Biochemist: The target is the PhiH1 repressor from Halobacteriales: MRHSASWQNLWDDRILEIASLDDDGVVSVGDLSNHDLIRTSRSTVSRRCKKLAEHGLFRRVAEGVYVITDEGRGYLEGEYDVDQGIWLDQNQAEDGPTGPDAGTEEANGA

Our first reference is a 70-residue minibinder: MPSRSRRFSISQIIRIFIRAFRILRAEGRANEASYASLISNFEELLKENGISPRQRRRLIRYFTERARRR

Structure prediction before any mutation:
Amino acid sequence: MRHSASWQNLWDDRILEIASLDDDGVVSVGDLSNHDLIRTSRSTVSRRCKKLAEHGLFRRVAEGVYVITDEGRGYLEGEYDVDQGIWLDQNQAEDGPTGPDAGTEEANGA
Amino acid sequence: MPSRSRRFSISQIIRIFIRAFRILRAEGRANEASYASLISNFEELLKENGISPRQRRRLIRYFTERARRR
Repeated sequence: MRHSASWQNLWDDRILEIASLDDDGVVSVGDLSNHDLIRTSRSTVSRRCKKLAEHGLFRRVAEGVYVITDEGRGYLEGEYDVDQGIWLDQNQAEDGPTGPDAGTEEANGA
Repeated sequence: MPSRSRRFSISQIIRIFIRAFRILRAEGRANEASYASLISNFEELLKENGISPRQRRRLIRYFTERARRR
């Protein structure tokens, strides 16, 4: 489950998904603006990419050119909480809540 | 922003910046200002990933030479 923040916009997930599927993780504002799944203005795409970079989900590598980060991939996989800016423990998220004693070995208080 | 061992390898960084250069060319933006910005971002990403100053200079020279020939 993705843990989004209030500043996010519905286009952000699609932009991140397109980037994550690229062999190098790279997208440009120009290519995104012409993408079939991105049906908004170029200026909106540009603003979303900048916002994603401000929050560490993208890294800007040139004007209008971005690469997805580990945090961006982690967000898509439900492993990174964008609102708090923290990595979630994937094992804890699935083990801890369902099995109070048997499923939470890392949370034994060490 | 602490350094993470799982950010980018040198080969990934090179591929990213070759892609960025190709994008700039395809969009008619391969000018001096855009190229300077690209090189600056290349060096910054190398620094963020713990690449030594000596290796960074070598990699910038390599990338610059490839970009100018193409």

Where does it sit?

Structural biologist: All structures and binding effects here are computed, not measured. Binder helix 1 covers target valines V26, V61, V65 and V67 and reaches the acids D22 and D24. Helix 2 meets target R59 and V61.

Biochemist: The first design has R6->T, F17->M and R29->K. R6 grazes target D70, F17 rests on target V61, and R29 hydrogen-bonds to target E63's backbone. Is the prediction gain, loss or neutral?

Structural biologist: Neutral. T6 and M17 make no steady contact, and K29 sits near positive target R42. Binder L38 now meets target A62, perhaps compensating.

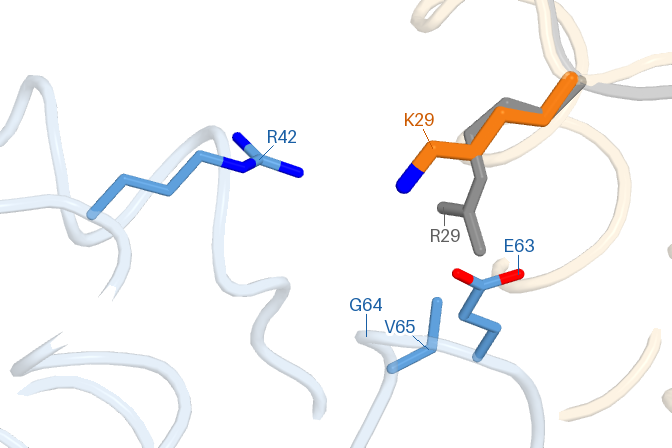
R29->K near target R42 and E63, with the old side chain gray, the new orange and the target's residues blue. Here and below, any dashes link polar atoms that lie close in one sampled model; the discussion ignores those that don't recur across predictions.

Biochemist: R19 salt-bridges target D22 and D24, R29 holds target E63's backbone, and E44 grazes target R59. Is predicted binding worse or better with R19->E, R29->I and E44->G?

Structural biologist: Worse. E19 still touches target V26, but both bridges and the backbone bond disappear. An acid facing two acids is probably repelled.

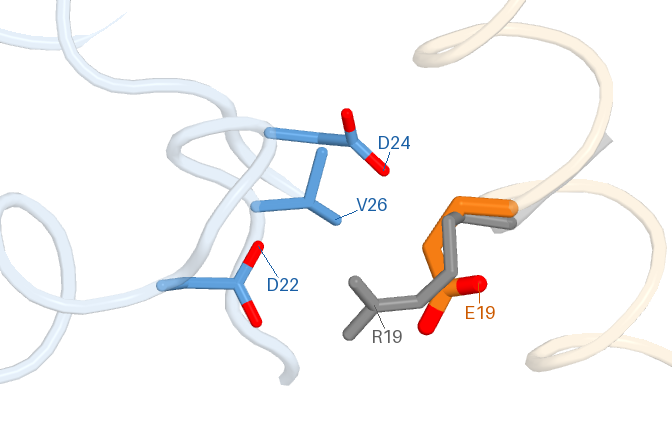
R19->E near target D22, D24 and V26.

Biochemist: F17 contacts target V61, S37 brushes target R60, and L59 has no steady partner. Classify the computed effect of F17->M, S37->D and L59->I on binding.

Structural biologist: Unchanged. M17 keeps its contact, while D37 bridges target R60 and bonds to target E63's backbone. The contacts don't explain why that brings no gain.

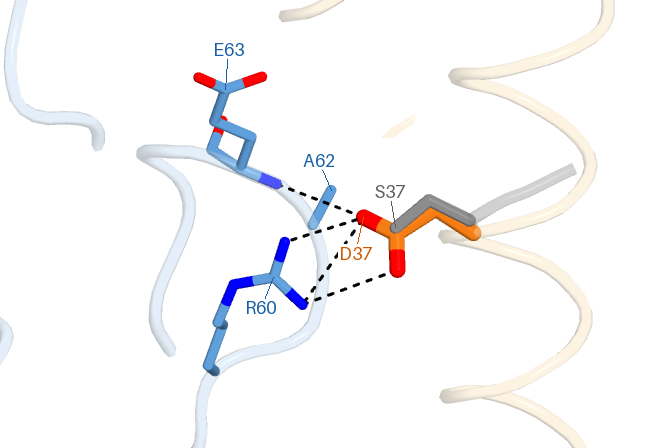
S37->D near target R60 and E63.

Biochemist: R7 grazes target D70, and R15 bridges target D24. Is the R7->D, R15->M design a stronger binder?

Structural biologist: No, it's predicted to bind about as well. M15 gives up the bridge, which therefore seems dispensable.

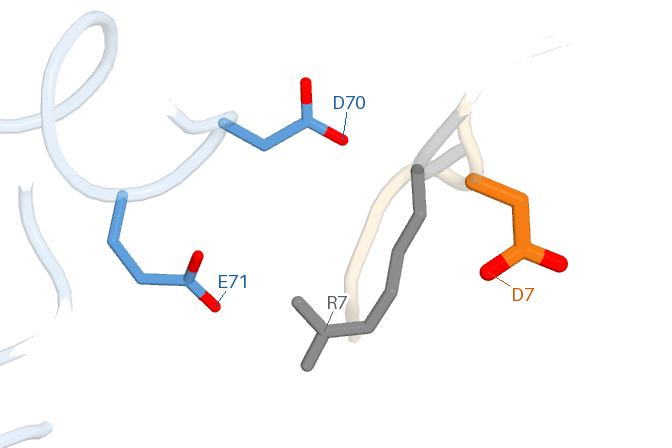
R7->D near target D70 and E71.

Biochemist: Say we engineer in F17->W, L24->N and E27->D. F17 contacts target V61, L24 brushes target A62, and E27 hydrogen-bonds to target S28. Gain, loss or no real change?

Structural biologist: A predicted loss. N24 bonds to target E63's backbone, but W17 and D27 lose steady contact. Aspartate may be too short, or tryptophan too bulky.

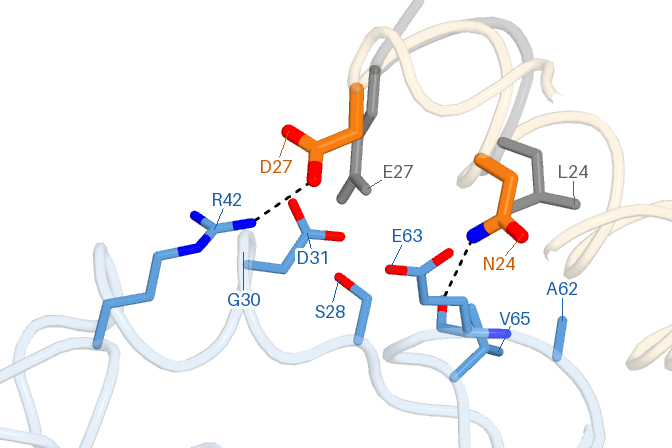
L24->N and E27->D near target S28, A62 and E63.

Biochemist: R15 and R19 bridge the target's acids, and R29 holds target E63's backbone. Is binding lost with R15->Y, R19->N and R29->K?

Structural biologist: Yes, predicted binding declines sharply. K29 bridges target E63, but Y15 only grazes target D24, and N19 makes just a hydrogen bond there. Since R15 and R29 can be replaced in other designs, losing R19 is the main suspect.

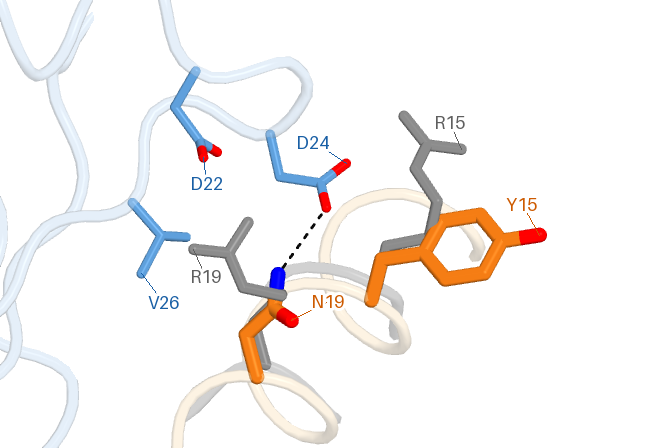
R19->N and R15->Y near target D22 and D24.

Biochemist: I16 nestles among target V26, V61 and V67, R29 holds target E63's backbone, and E43 has no steady partner. Label I16->R, R29->K and E43->R as gain, loss or neutral.

Structural biologist: A large predicted loss. R16 bonds to target D24's backbone but leaves target V61, and binder F8 leaves target V67. A charge probably suits this hydrophobic patch poorly.

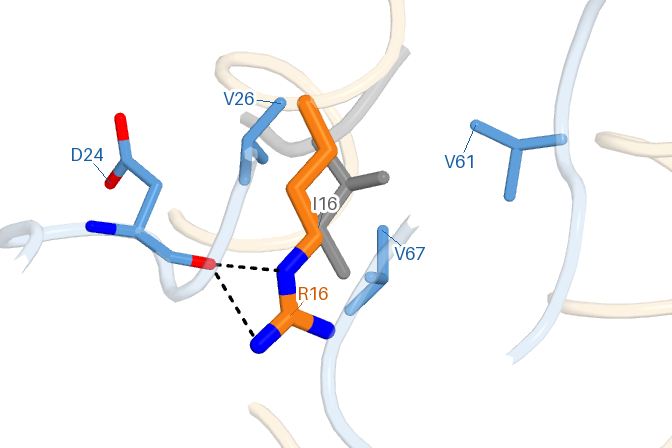
I16->R near target V26, V61 and V67.

Biochemist: R4 has no steady partner, and S37 brushes target R60. Is modelled binding worse or better with R4->S and S37->D?

Structural biologist: Better, and this becomes the reference. D37 bridges target R60 and bonds to target E63's backbone, while binder E44 bridges target R59. Charge pairing plausibly helps, though the earlier design with D37 is neutral, so its companion edits seem to matter.

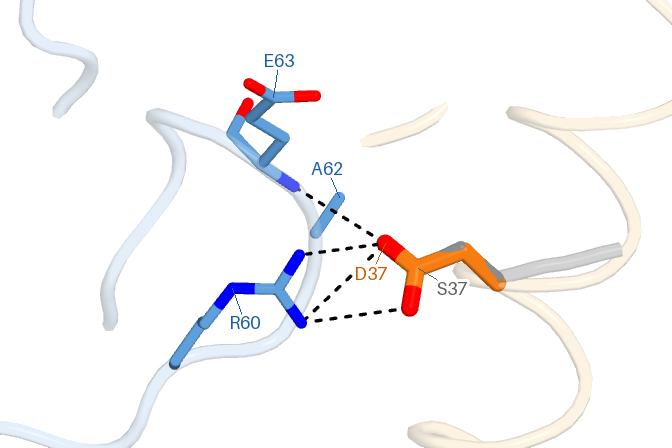
S37->D near target R60, A62 and E63.

Biochemist: I16 sits among the target's valines, R29 and D37 hold target E63's backbone, and D37 bridges target R60. Classify binding with I16->L, R29->K and D37->E.

Structural biologist: Decreased, in the prediction. The pose shifts, L16 misses target V61, and both backbone bonds go, though E37 keeps the bridge. Shape and length apparently matter even when chemistry is conserved.

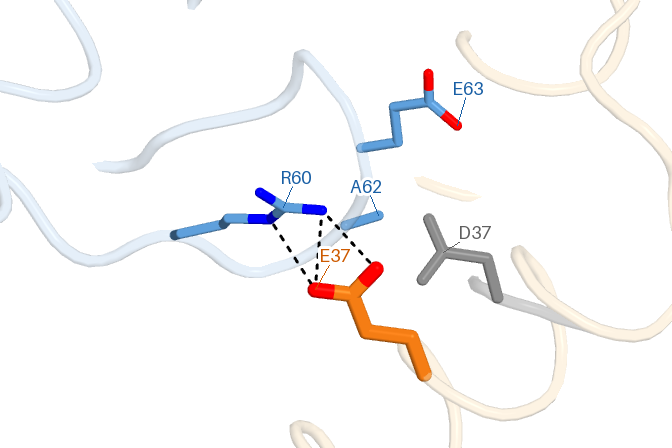
D37->E near target R60, A62 and E63.

Biochemist: R15 bridges target D24, and I16 covers the target's valines. Is the R15->Y, I16->N design stronger?

Structural biologist: No, it's predicted to be much weaker. The bridge goes, and N16 misses target V61. Burying a polar amide against valines is probably costly.

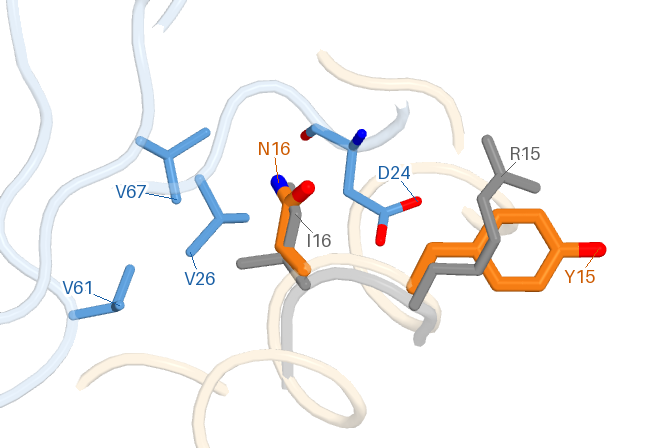
I16->N and R15->Y near target D24, V26, V61 and V67.

Biochemist: Say we introduce A20->Q, R29->E and N41->V. A20 grazes target V61 and V65, R29 holds target E63's backbone, and N41 lies against target V61. Gain, loss or no real change?

Structural biologist: A large predicted loss, with no reliable placement of the binder. Crowding at position 20 or repulsion from target E63 is conceivable, but there are no contacts to judge by.

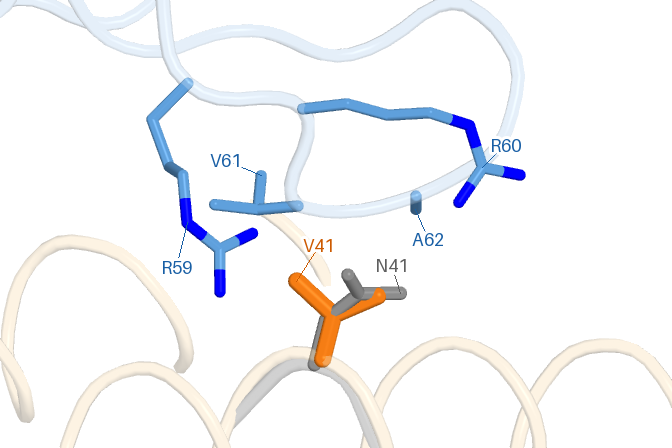
N41->V laid onto the reference pose, near target V61.

Biochemist: E27 lies near like-charged target D31, N41 contacts target V61, and T64 has no steady partner. Is binding lost with E27->N, N41->T and T64->R?

Structural biologist: Yes, predicted binding falls steeply, again without a trustworthy pose. Both designs put a beta-branched residue at 41, which might strain helix 2, but neither isolates it.

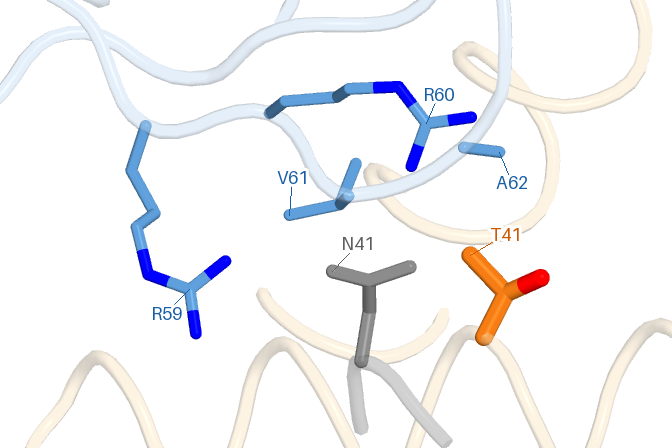
N41->T laid onto the reference pose, near target V61.

Biochemist: L38 brushes target V61 and A62, and N41 rests on that valine. Label L38->R with N41->D as gain, loss or neutral.

Structural biologist: A predicted loss. R38 meets target A62 and D41 bridges target R60, but binder D37 loses its bridge and backbone bond. The two acids may compete for one arginine.

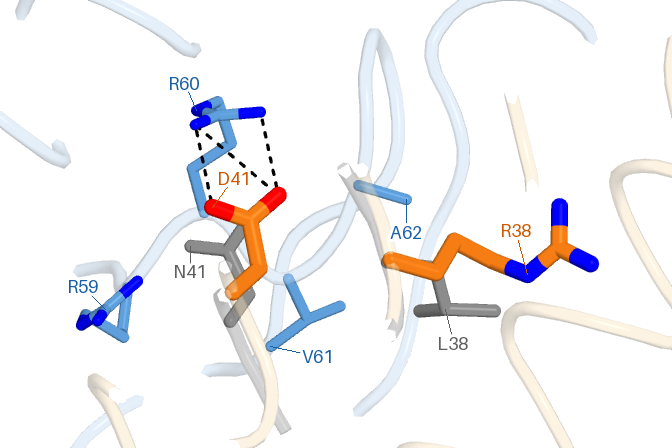
N41->D and L38->R near target R60, V61 and A62.

Biochemist: R6 grazes target D70, A26 has no steady partner, and N41 contacts target V61. Is computed binding worse or better with R6->E, A26->R and N41->Q?

Structural biologist: Better, so all three enter the reference. R26 bridges target D31, and Q41 keeps the valine contact while hydrogen-bonding to target R59, probably thanks to its extra length. Either addition could be responsible.

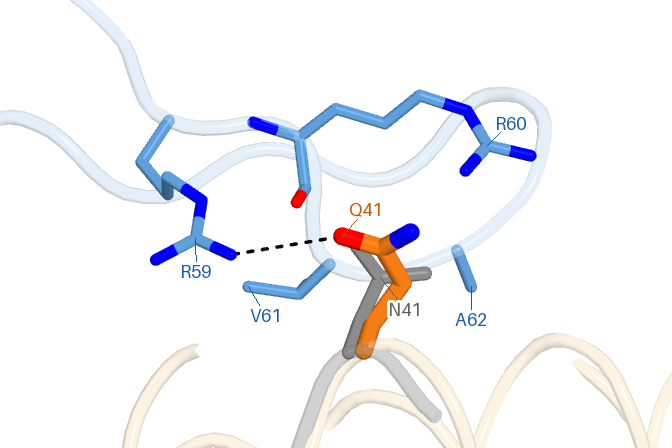
N41->Q near target R59 and V61.

Biochemist: I16 covers the target's valines, and R19 bridges its acids. Classify the expected effect of I16->Y and R19->Y on binding.

Structural biologist: Greatly decreased. Both tyrosines touch target V26, but Y16 misses target V61 and Y19 makes no bridges. Rings apparently can't replace that combination of fit and charge.

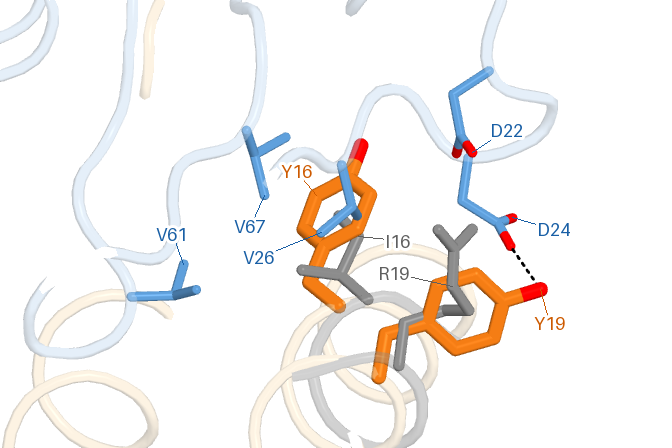
I16->Y and R19->Y near target D22, D24, V26 and V61.

Biochemist: E6 grazes target D70, R26 bridges target D31, and Q41 engages target R59 and V61. Is the E6->D, R26->K, Q41->K design stronger?

Structural biologist: No, it's predicted to be far weaker, and its placement is uncertain. Lysine beside target R59 and R60 could be repelled, though that is conjecture.

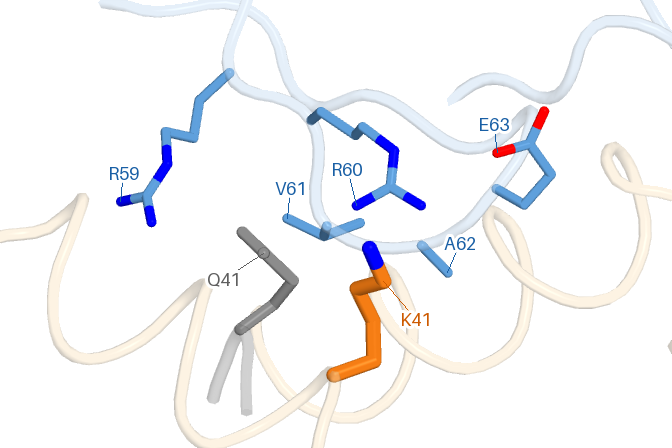
Q41->K laid onto the reference pose, near target R59 and R60.

Biochemist: Say we make E6->S, R29->K and D37->E. E6 grazes target D70, R29 holds target E63's backbone, and D37 bridges target R60. Gain, loss or no real change?

Structural biologist: A predicted loss. E37 keeps the bridge, but K29 drops the backbone bond and sits near target R42. Both designs pairing K29 with E37 fare worse, suggesting that pair fits poorly.

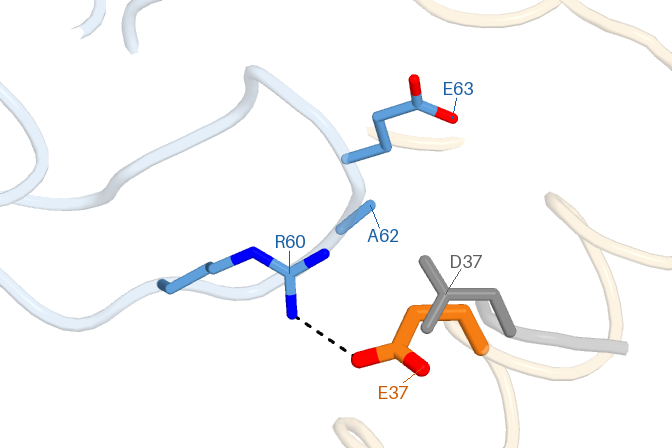
D37->E near target R60 and E63.

Biochemist: E6 grazes target D70, S34 has no steady partner, and L45 leans on target R59. Is binding lost with E6->T, S34->N and L45->V?

Structural biologist: No, a gain is predicted, making this the reference. T6 brushes target T69, D70 and E71, N34 grazes target E63, and V45 keeps its contact. Removing an acid near acids may help, but the worse design with S6 does that too, so the cause is unclear.

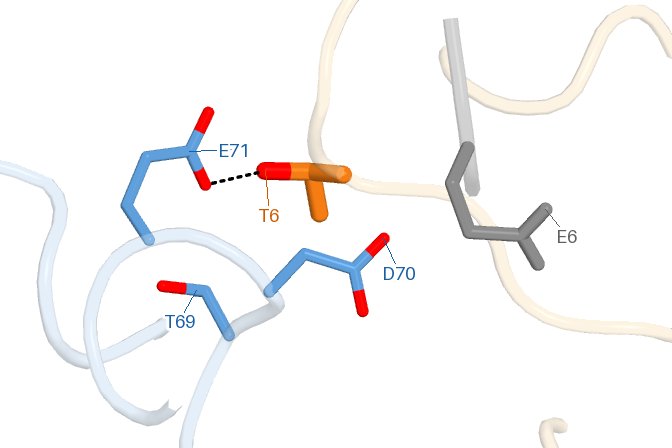
E6->T near target T69, D70 and E71, with the old binder laid onto the new pose.

Biochemist: R19 bridges the target's acids, R29 holds target E63's backbone, and Q41 hydrogen-bonds to target R59. Label R19->N, R29->L and Q41->F as gain, loss or neutral.

Structural biologist: A large predicted loss. F41 lies against target R59 and V61, but all those polar links vanish, as does binder D37's backbone bond. Hydrophobic contact seemingly can't compensate.

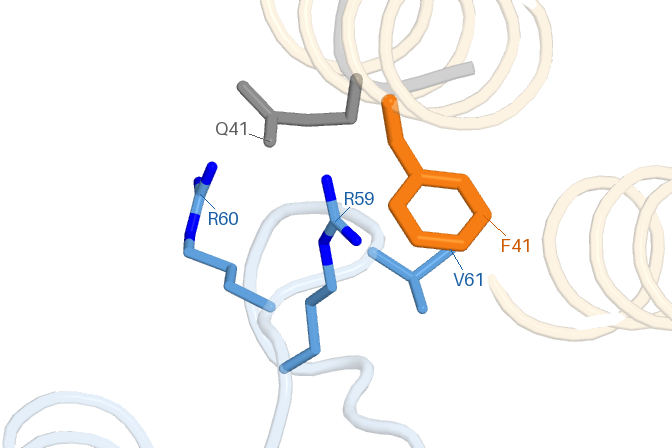
Q41->F near target R59, R60 and V61.

Biochemist: Which design is best overall?

Structural biologist: The one carrying R4->S, R6->T, A26->R, S34->N, S37->D, N41->Q and L45->V. It has a confidently modelled interface and is predicted to bind far better than the start: MPSSSTRFSISQIIRIFIRAFRILRREGRANEANYADLISQFEEVLKENGISPRQRRRLIRYFTERARRR

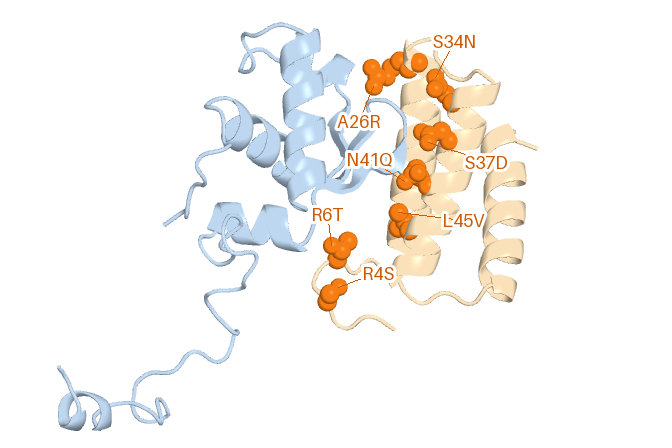
The final complex, with the target pale blue, the binder pale orange and changed side chains as orange spheres.

Biochemist: So what does this target want?

Structural biologist: The predictions favor a hydrophobic center ringed by matched charges. On the binder, that means isoleucine at 16, supported by F8, F17 and I23, over the target's valines, and arginine at 19 facing target D22 and D24. R15 seems more expendable. Around these, they favor arginine at 26 for target D31, arginine at 29 for target E63's backbone, aspartate at 37 for target R60, and glutamine at 41 for target R59 and V61.

Because the edits come in groups, these assignments are inferences. The predictions argue against polar, charged or aromatic residues at 16, removing the positive charge at 19, pairing K29 with E37, and charged, beta-branched or aromatic residues at 41.